The target is a nucleotide modification associated domain-containing protein, or one domain of it: MMSWIGKEYRNINFEESPINEFEQAVKEVCNELADMIIRKNRDYGDSFRKVYEEYGDLSLIIRLMDKLERLKNLQNKENLVKDESKEDTIRDMAGYAILTLALKKVTG

The starting design is a 77-residue minibinder: SKEVAKELAKALMAHFPDLDEDGKKELEKIASLLAKIWAGEDAKKNLEKLKQVHKESKNPKLKKFLKHAIKQQEENQ

The predicted pose of the binder on its target:
């Protein structure tokens, strides 16, 4: 159960507090995404990086538009929504966003 | 998915601002085909149409973009 500390507690160092189940889940998902991105990058078939160097943020915009249409289709289909397919789409969108931030960090 | 095609064409026009009228027509066709593929509207057939646009393109910048766009669609299968 995630708990929120009110405004009076904003100055408390959260690093000294035990993390809750939601915070643990956030860390776990981030680690899984990092592993996925790193594995794909090491395969040297990662065309996203090369396309991003050519087109910048346009490359991210196009990929997100593609994935958003996929999500909209999955949401609109009665009894055709598959949890795995929806999660894969969400994971791809998060992966492209993180990859873009990482590329910006190393190219500055 | 005409609305998605218009949004994509707008984003592409912002990135390729110096296209002549033939280039603008080609860009609009690229946007229309990609939007249909994304929507699942005869995706395989429309991908082949996109490949034909790439083959026939006389605009080097759009031809290069098409190559990348086609590759990305094939990887998403």
């Amino acid at each position: 159960m995630m708990s929120w500390i009110g405004k009076e507690y904003r100055n408390i160092n959260f690093e000294e507090s035990p993390i809750n189940e939601f915070e643990q889940a956030v860390k776990e998902v981030c680690n899984e995404l990092a592993d996925m991105i790193i594995r794909k990058n090491r395969d040297y078939g990662d065309s996203f990086r090369k396309v991003y160097e050519e087109y910048g943020d346009l490359s991210l915009i196009i990929r997100l538009m593609d994935k958003l249409e996929r999500l909209k289709n999955l949401q609109n289909k009665e009894n055709l929504v598959k949890d795995e397919s929806k999660e894969d789409t969400i994971r791809d969108m998060a992966g492209y966003a993180i990859l873009t931030l990482a590329l910006k960090k190393v190219t500055g | 998915s005409k609305e998605v095609a218009k949004e994509l064409a707008k984003a592409l026009m912002a990135h390729f601002p110096d296209l002549d009228e033939d280039g603008k027509k080609e860009l609009e066709k690229i946007a229309s085909l990609l939007a249909k593929i994304w929507a699942g509207e005869d995706a395989k057939k429309n991908l082949e149409k996109l490949k034909q646009v790439h083959k026939e393109s006389k605009n080097p910048k759009l031809k290069k973009f098409l190559k990348h766009a086609i590759k990305q669609q094939e990887e998403n299968q």

The site is helical. Target V51, Y55, L58, I62 and M65 form a largely hydrophobic patch, bordered by the polar E54, R63, D66, E69 and N73. The binder meets it with helices 1, 2 and 4. All structures and outcomes here come from computation, with no assay behind them. Each variant is built on and compared with the best design so far, called the current lead.

Problem: Binder V4 rests against target E69, while binder K71 has no steady contact. Give a verdict on V4D with K71Q: is predicted binding tighter, looser or the same?

Solution: Much looser, and the variant cannot be placed reliably on the target. Aspartate may be repelled by target E69, though the two substitutions are not tested apart. The starting design remains the lead.

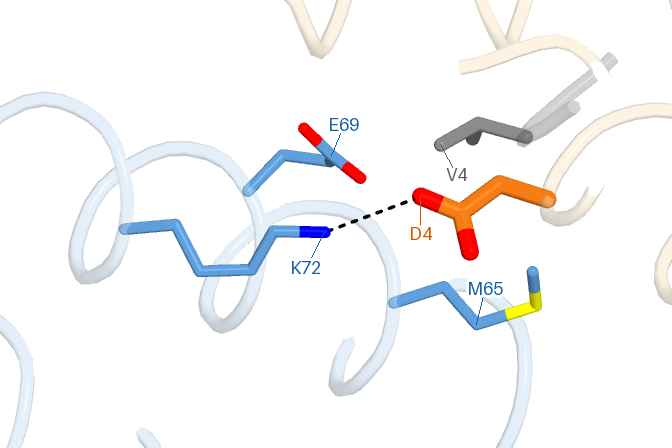
V4D near target M65, E69 and K72, with the old side chain gray, the new one orange and target residues blue. These views use one predicted model apiece and draw its polar contacts as dashes; the text follows the consensus of the predictions, so the two can differ.

Problem: Binder H15 contacts target Y55 and L58. Binder F65 lies against target Y55 and I62, with a backbone hydrogen bond to Y55. Is the H15F, F65V variant predicted to bind more strongly?

Solution: No, far more weakly, and it is dropped. No dependable binding arrangement emerges. Valine may be too short to replace the ring at 65, but H15F could also contribute.

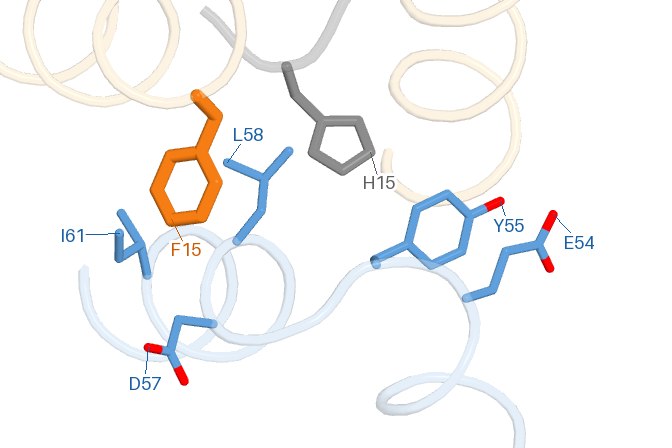
H15F with target E54, Y55, D57, L58 and I61.

Problem: Binder W38 covers target I62, M65, D66 and E69, and binder H68 meets target V51 and Y55. Do W38F and H68W weaken or strengthen the modelled grip?

Solution: They strengthen it, and this variant becomes the current lead. F38 keeps all the old contacts except I62. W68 leaves Y55 but spans target V51, S59, I62 and R63. Binder F65 gains target L58, binder Q72 hydrogen-bonds to target R63, and binder L8 loses target I62. The broad indole at 68 plausibly covers more surface, although the gain belongs to the pair.

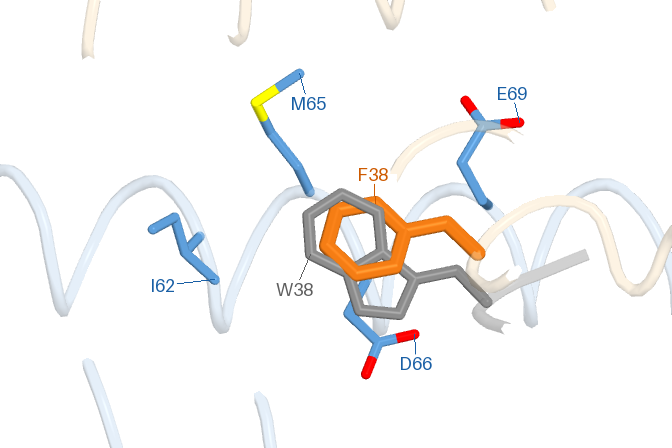
W38F with target I62, M65, D66 and E69.

Problem: In binder helix 1, E7 grazes target M65 and L12 sits against target L58. Does E7N with L12F represent an improvement in predicted binding?

Solution: No, a regression, so the lead stands. N7 still grazes M65, and F12 reaches target I62 as well as L58. These contacts do not explain the loss.

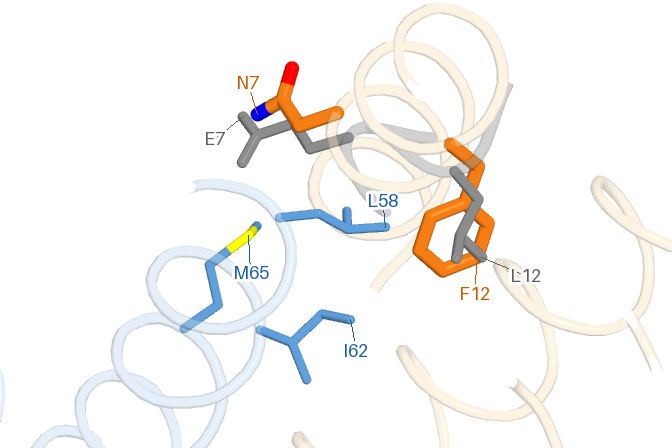
L12F and E7N with target L58, I62 and M65.

Problem: Binder F38 lies across target M65, D66 and E69, and binder N76 hydrogen-bonds to D66. Is the F38N, N76T variant expected to bind worse?

Solution: Yes, far worse, with no trustworthy placement, and it is discarded. A small amide probably cannot replace the ring's packing, and threonine may not reach target D66.

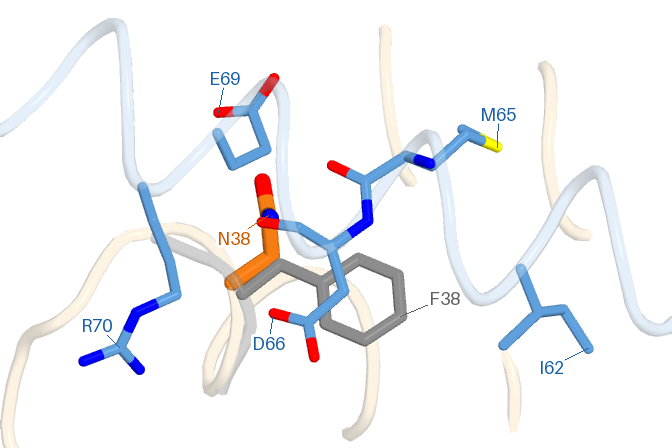
F38N laid onto the earlier design's pose, with target I62, M65, D66, E69 and R70.

Problem: Binder H15 touches target Y55 and L58, while binder W68 spans target V51, S59, I62 and R63. What is the verdict on H15Q with W68Q: tighter, looser or unchanged in the prediction?

Solution: Much looser, and neither is kept. Q15 retains both partners, but Q68 holds only V51. Binder F16 gains target Y55, while binder F65 loses target L58 and binder Q72 its bond to target R63. Losing the indole's coverage seems the likeliest cause.

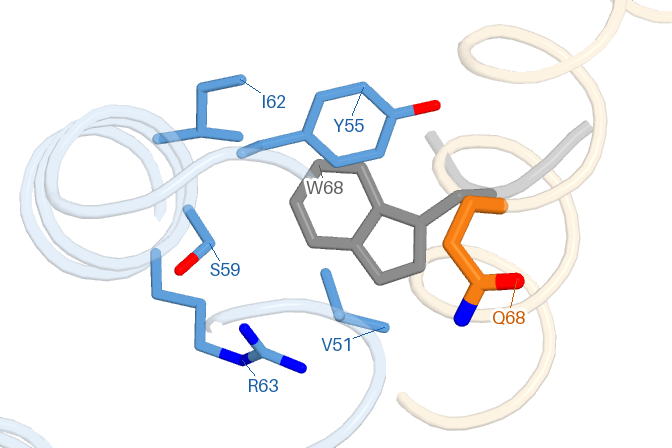
W68Q with target V51, Y55, S59, I62 and R63.

Problem: Binder A11, in helix 1, just brushes target L58, and binder F38 covers target M65, D66 and E69. Is the A11V, F38L variant a stronger predicted binder?

Solution: No, a far weaker one, so the lead holds. V11 settles against target L58 and I61, but L38 keeps only D66. Binder V4, W68 and Q73 lose their links to target E69, R63 and D66, respectively. Leucine may lack the flat face that seats this region.

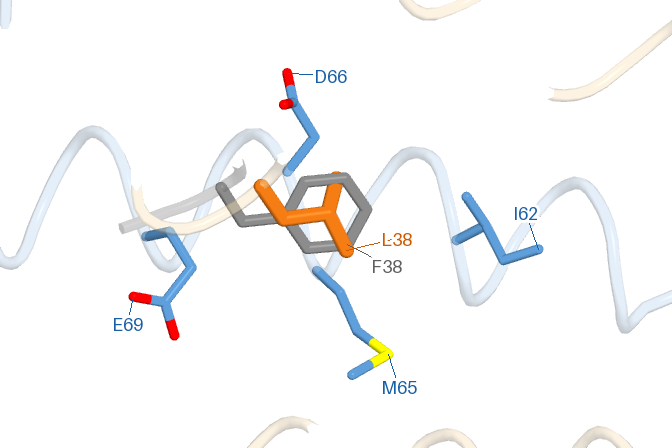
F38L with target I62, M65, D66 and E69.

Problem: Binder F38 meets target M65, D66 and E69, and binder F65 meets target Y55, L58 and I62. Would F38Y with F65V weaken or strengthen the computed grip?

Solution: It weakens it greatly, and the pair is dropped. Y38 keeps the same partners, whereas V65 retains only Y55, backbone bond included. Binder K64 adds packing against target E54, but binder Q72 loses its bond to target R63. Reduced hydrophobic coverage is a likely cost, and the new hydroxyl may be another.

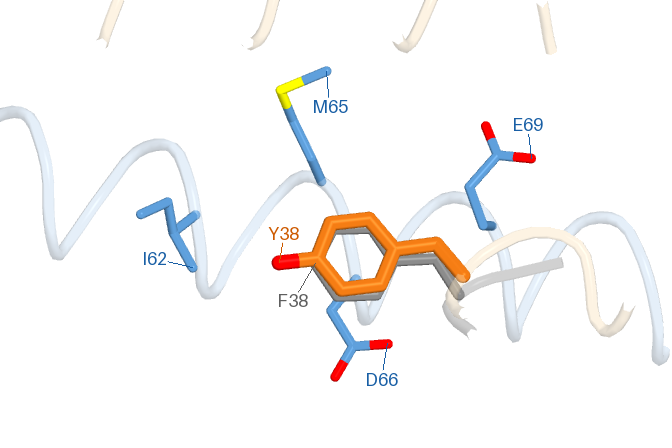
F38Y with target I62, M65, D66 and E69.

Problem: Binder L12 contacts target L58, and binder F16, in a loop, skims target Y55 and L58. Does L12A with F16L improve predicted binding?

Solution: No, it is a step back and is not kept. A12 still contacts L58, L16 rests on Y55, and binder L8 regains target I62. The contacts offer no clear cause, though smaller side chains might support the binder's own fold less well.

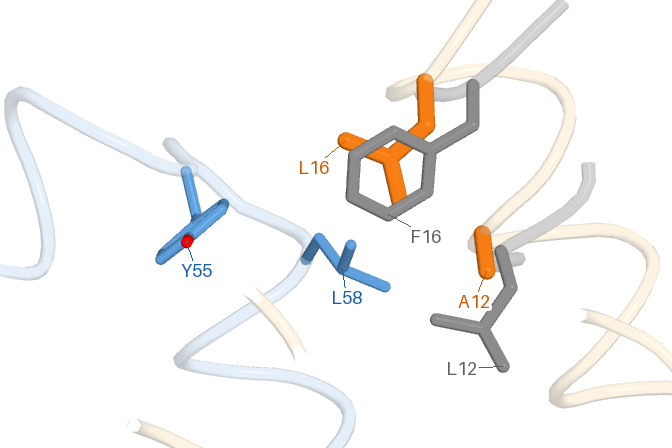
L12A and F16L with target Y55 and L58.

Problem: Binder F38 rests on target M65, D66 and E69, while G40, in the following loop, has no steady contact. Is the F38Y, G40P variant predicted to bind worse?

Solution: Yes, much worse, and the lead is unchanged. With no reliable complex, the cause is uncertain. Proline may strain the turn after helix 2, or the tyrosine hydroxyl may be poorly accommodated.

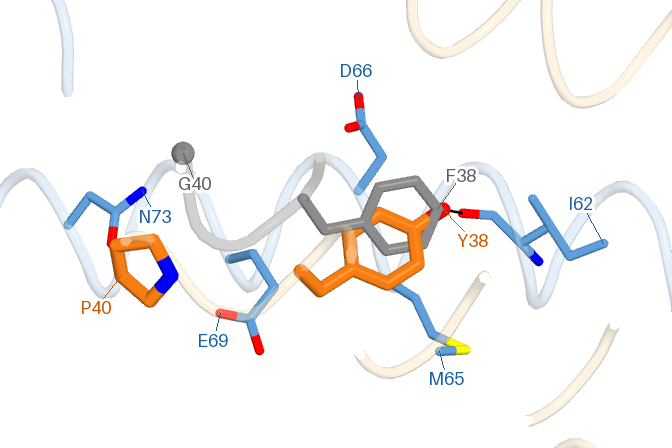
F38Y and G40P with target I62, M65, D66, E69 and N73.

Problem: Binder H15 and F65 both touch target Y55 and L58, and F65 also reaches target I62. Give a verdict on H15Q with F65I: tighter, looser or the same modelled binding?

Solution: Far looser, so both are set aside. Q15 loses Y55, and I65 loses I62 while keeping its other contacts and backbone bond. Removing both rings probably leaves the hydrophobic patch less well covered.

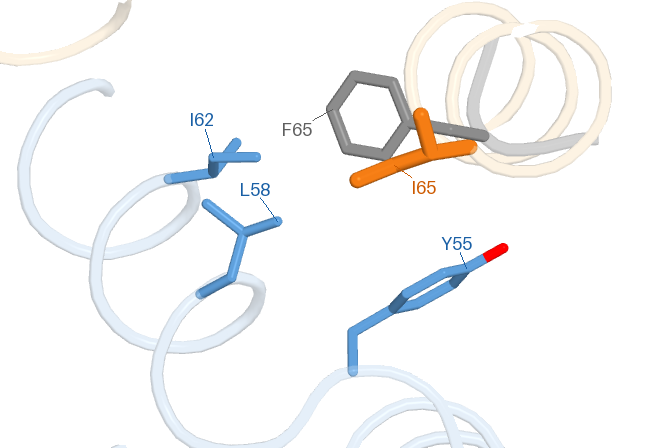
F65I with target Y55, L58 and I62.

Problem: Binder A11 lightly touches target L58, and binder A69, in helix 4, has no steady contact. Is the A11L, A69Q variant expected to be a stronger binder?

Solution: Yes, stronger, and it becomes the current lead. L11 only brushes target L58, I61 and M65, and Q69 grazes target I62. Binder E7, K64 and W68 gain packing against target M65, E54 and Y55, respectively, while binder L12 and F65 lose target L58. The benefit may come from a small resettling of the interface, and neither substitution can be credited alone.

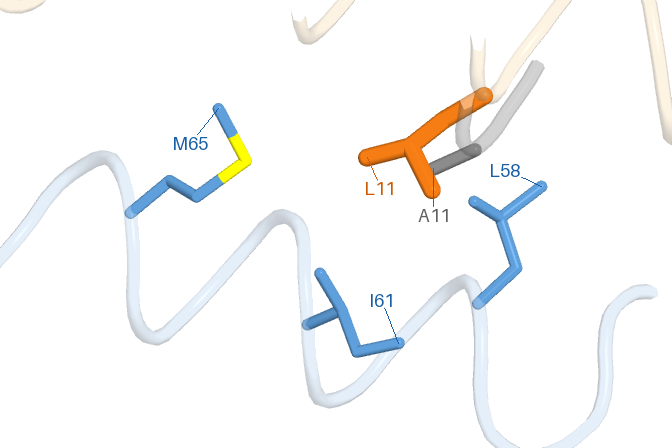
A11L with target L58, I61 and M65.

Problem: Binder K29, in helix 2, and L66, in helix 4, make no lasting contact with the target. Do K29E and L66M weaken or strengthen the predicted grip?

Solution: Neither, the grip is essentially unchanged, and the lead stays. The new side chains also lack steady target contacts, which probably explains the tolerance.

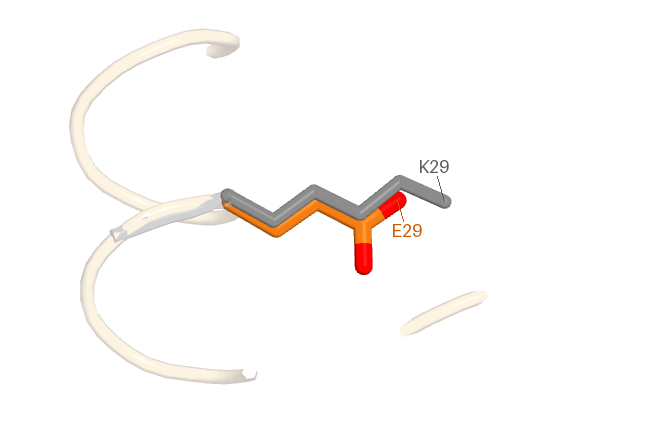
K29E, with no target residue close enough to be drawn.

Problem: Binder A39 makes a backbone hydrogen bond to target N73, and binder F65 lies against target Y55 and I62. Does A39V with F65V represent an improvement in computed binding?

Solution: No, a regression, and it is dropped. V39 trades the N73 bond for contact with target E69, and V65 keeps Y55 but loses I62. Binder L8 and F38 pick up target I62, apparently without making up for these losses.

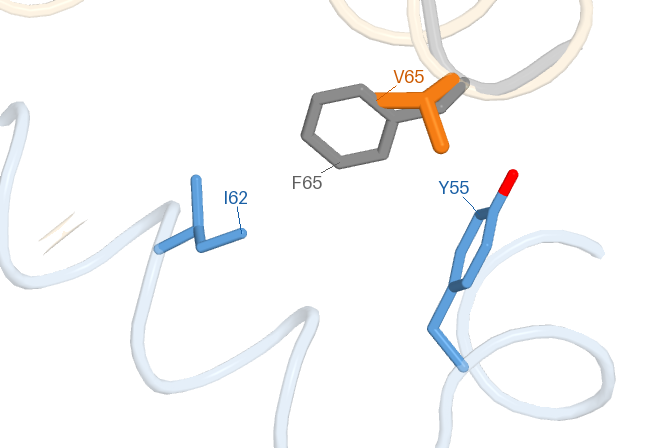
F65V with target Y55 and I62.

Problem: Binder F38 covers target M65, D66 and E69, and its neighbour A39 bonds to target N73. Is the F38K, A39K variant expected to bind worse?

Solution: Yes, worse, so the lead stands. K38 keeps those partners, adding a salt bridge to D66 and a hydrogen bond to the backbone of target I62. K39 forms a salt bridge with E69 but loses the N73 bond and approaches target K72. Binder Q72 loses a hydrogen bond to target Y96. Repulsion, lost bonds and the cost of stripping water from lysines may outweigh the new charge pairs.

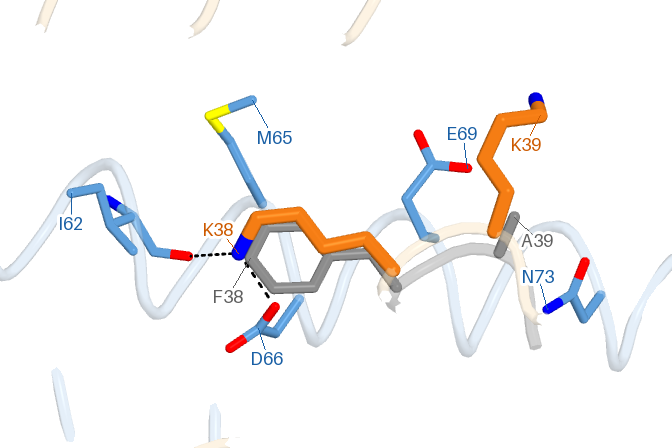
F38K and A39K with target I62, M65, D66, E69 and N73.

Problem: Start again from binder F38 on target M65, D66 and E69, and binder A39 bonded to target N73. With F38A and A39S, is predicted binding tighter, looser or the same?

Solution: Much looser, and neither is kept. A38 loses M65, and S39 only skims E69 and N73. Binder L8 also leaves M65, and binder Q72 and Q73 lose their bonds to target Y96 and D66. Removing the ring probably leaves a gap that unsettles nearby contacts.

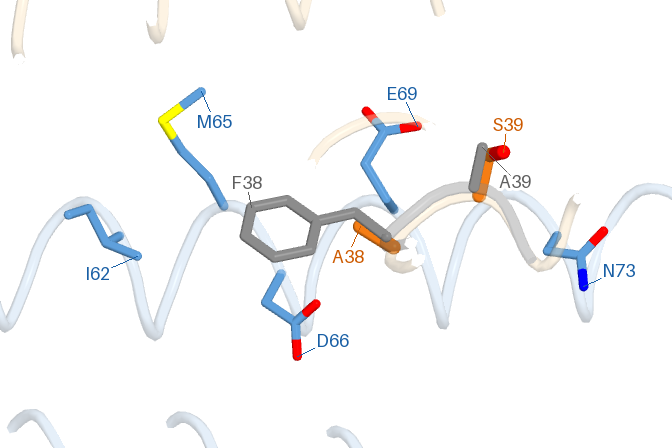
F38A and A39S with target I62, M65, D66, E69 and N73.

Problem: Binder V4 touches target E69, and binder F65 touches target Y55 and I62. Is the V4F, F65L variant modelled as a stronger binder?

Solution: No, a weaker one, and the lead holds. F4 adds target M65, while L65 keeps Y55 but loses I62, which binder F38 picks up. As with valine and isoleucine, an aliphatic side chain at 65 seems unable to match the ring's reach, though V4F may share the blame.

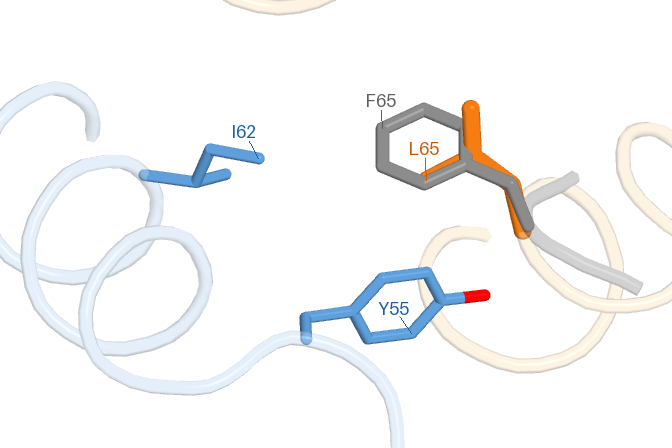
F65L with target Y55 and I62.

Problem: Binder S32, in helix 2, has no steady contact, while binder W68 spans target V51, Y55, S59, I62 and R63. Do S32A and W68H weaken or strengthen the predicted grip?

Solution: They weaken it and are not kept. H68 reaches only V51 and Y55. Binder F38 gains target I62, and binder Q72 leans on target R63 but loses its bond to target Y96. The smaller footprint at 68 is the likely cause, although S32A prevents a clean test.

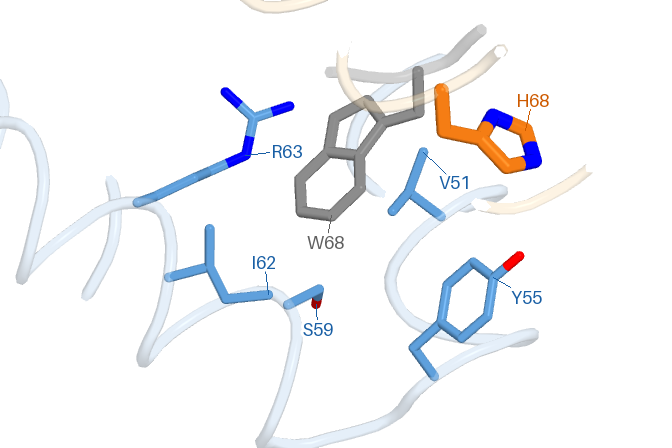
W68H with target V51, Y55, S59, I62 and R63.

The best design carries A11L, W38F, H68W and A69Q, has a confidently modelled interface, and is predicted to bind far better than the start: SKEVAKELAKLLMAHFPDLDEDGKKELEKIASLLAKIFAGEDAKKNLEKLKQVHKESKNPKLKKFLKWQIKQQEENQ

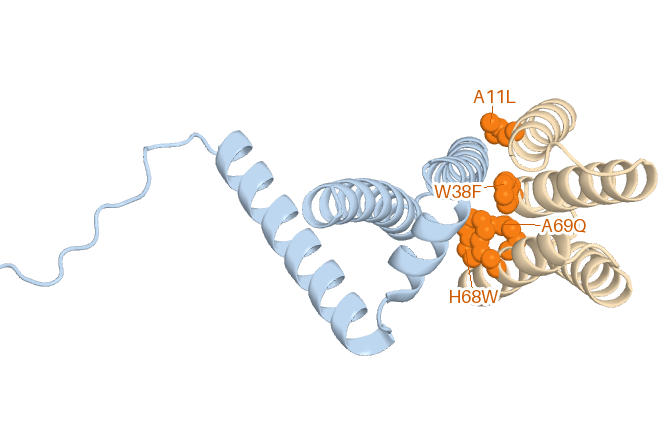
The final complex, with the target pale blue, the binder pale orange and side chains that differ from the start as orange spheres.

The predictions favor three aromatic binder residues at the heart of the interface: F38 against target M65, D66 and E69, F65 between target Y55 and I62, and W68 across target V51, Y55, S59, I62 and R63. Since substitutions always come in pairs, these individual preferences are inferences.

Binder helix 1 adds packing, with V4 on target E69, E7 and L8 on target M65, and H15 on target Y55 and L58. Binder L11 and Q69 are favored together despite their light contacts. Polar groups complete the site: binder K64 pairs with target E54, binder Q72 bonds to target R63 and Y96, binder Q73 and N76 bond to target D66, and the backbone of binder A39 bonds to target N73.

The predictions argue against shrinking the rings at binder positions 65 and 68, or replacing F38 with a small, aliphatic, polar or charged residue, or even tyrosine. Variants with an acid at 4, proline at 40, a larger residue at 39 or a replacement at 12 or 15 also fare poorly. Above all, they favor keeping broad aromatic coverage of this target, even where giving it up offers new salt bridges.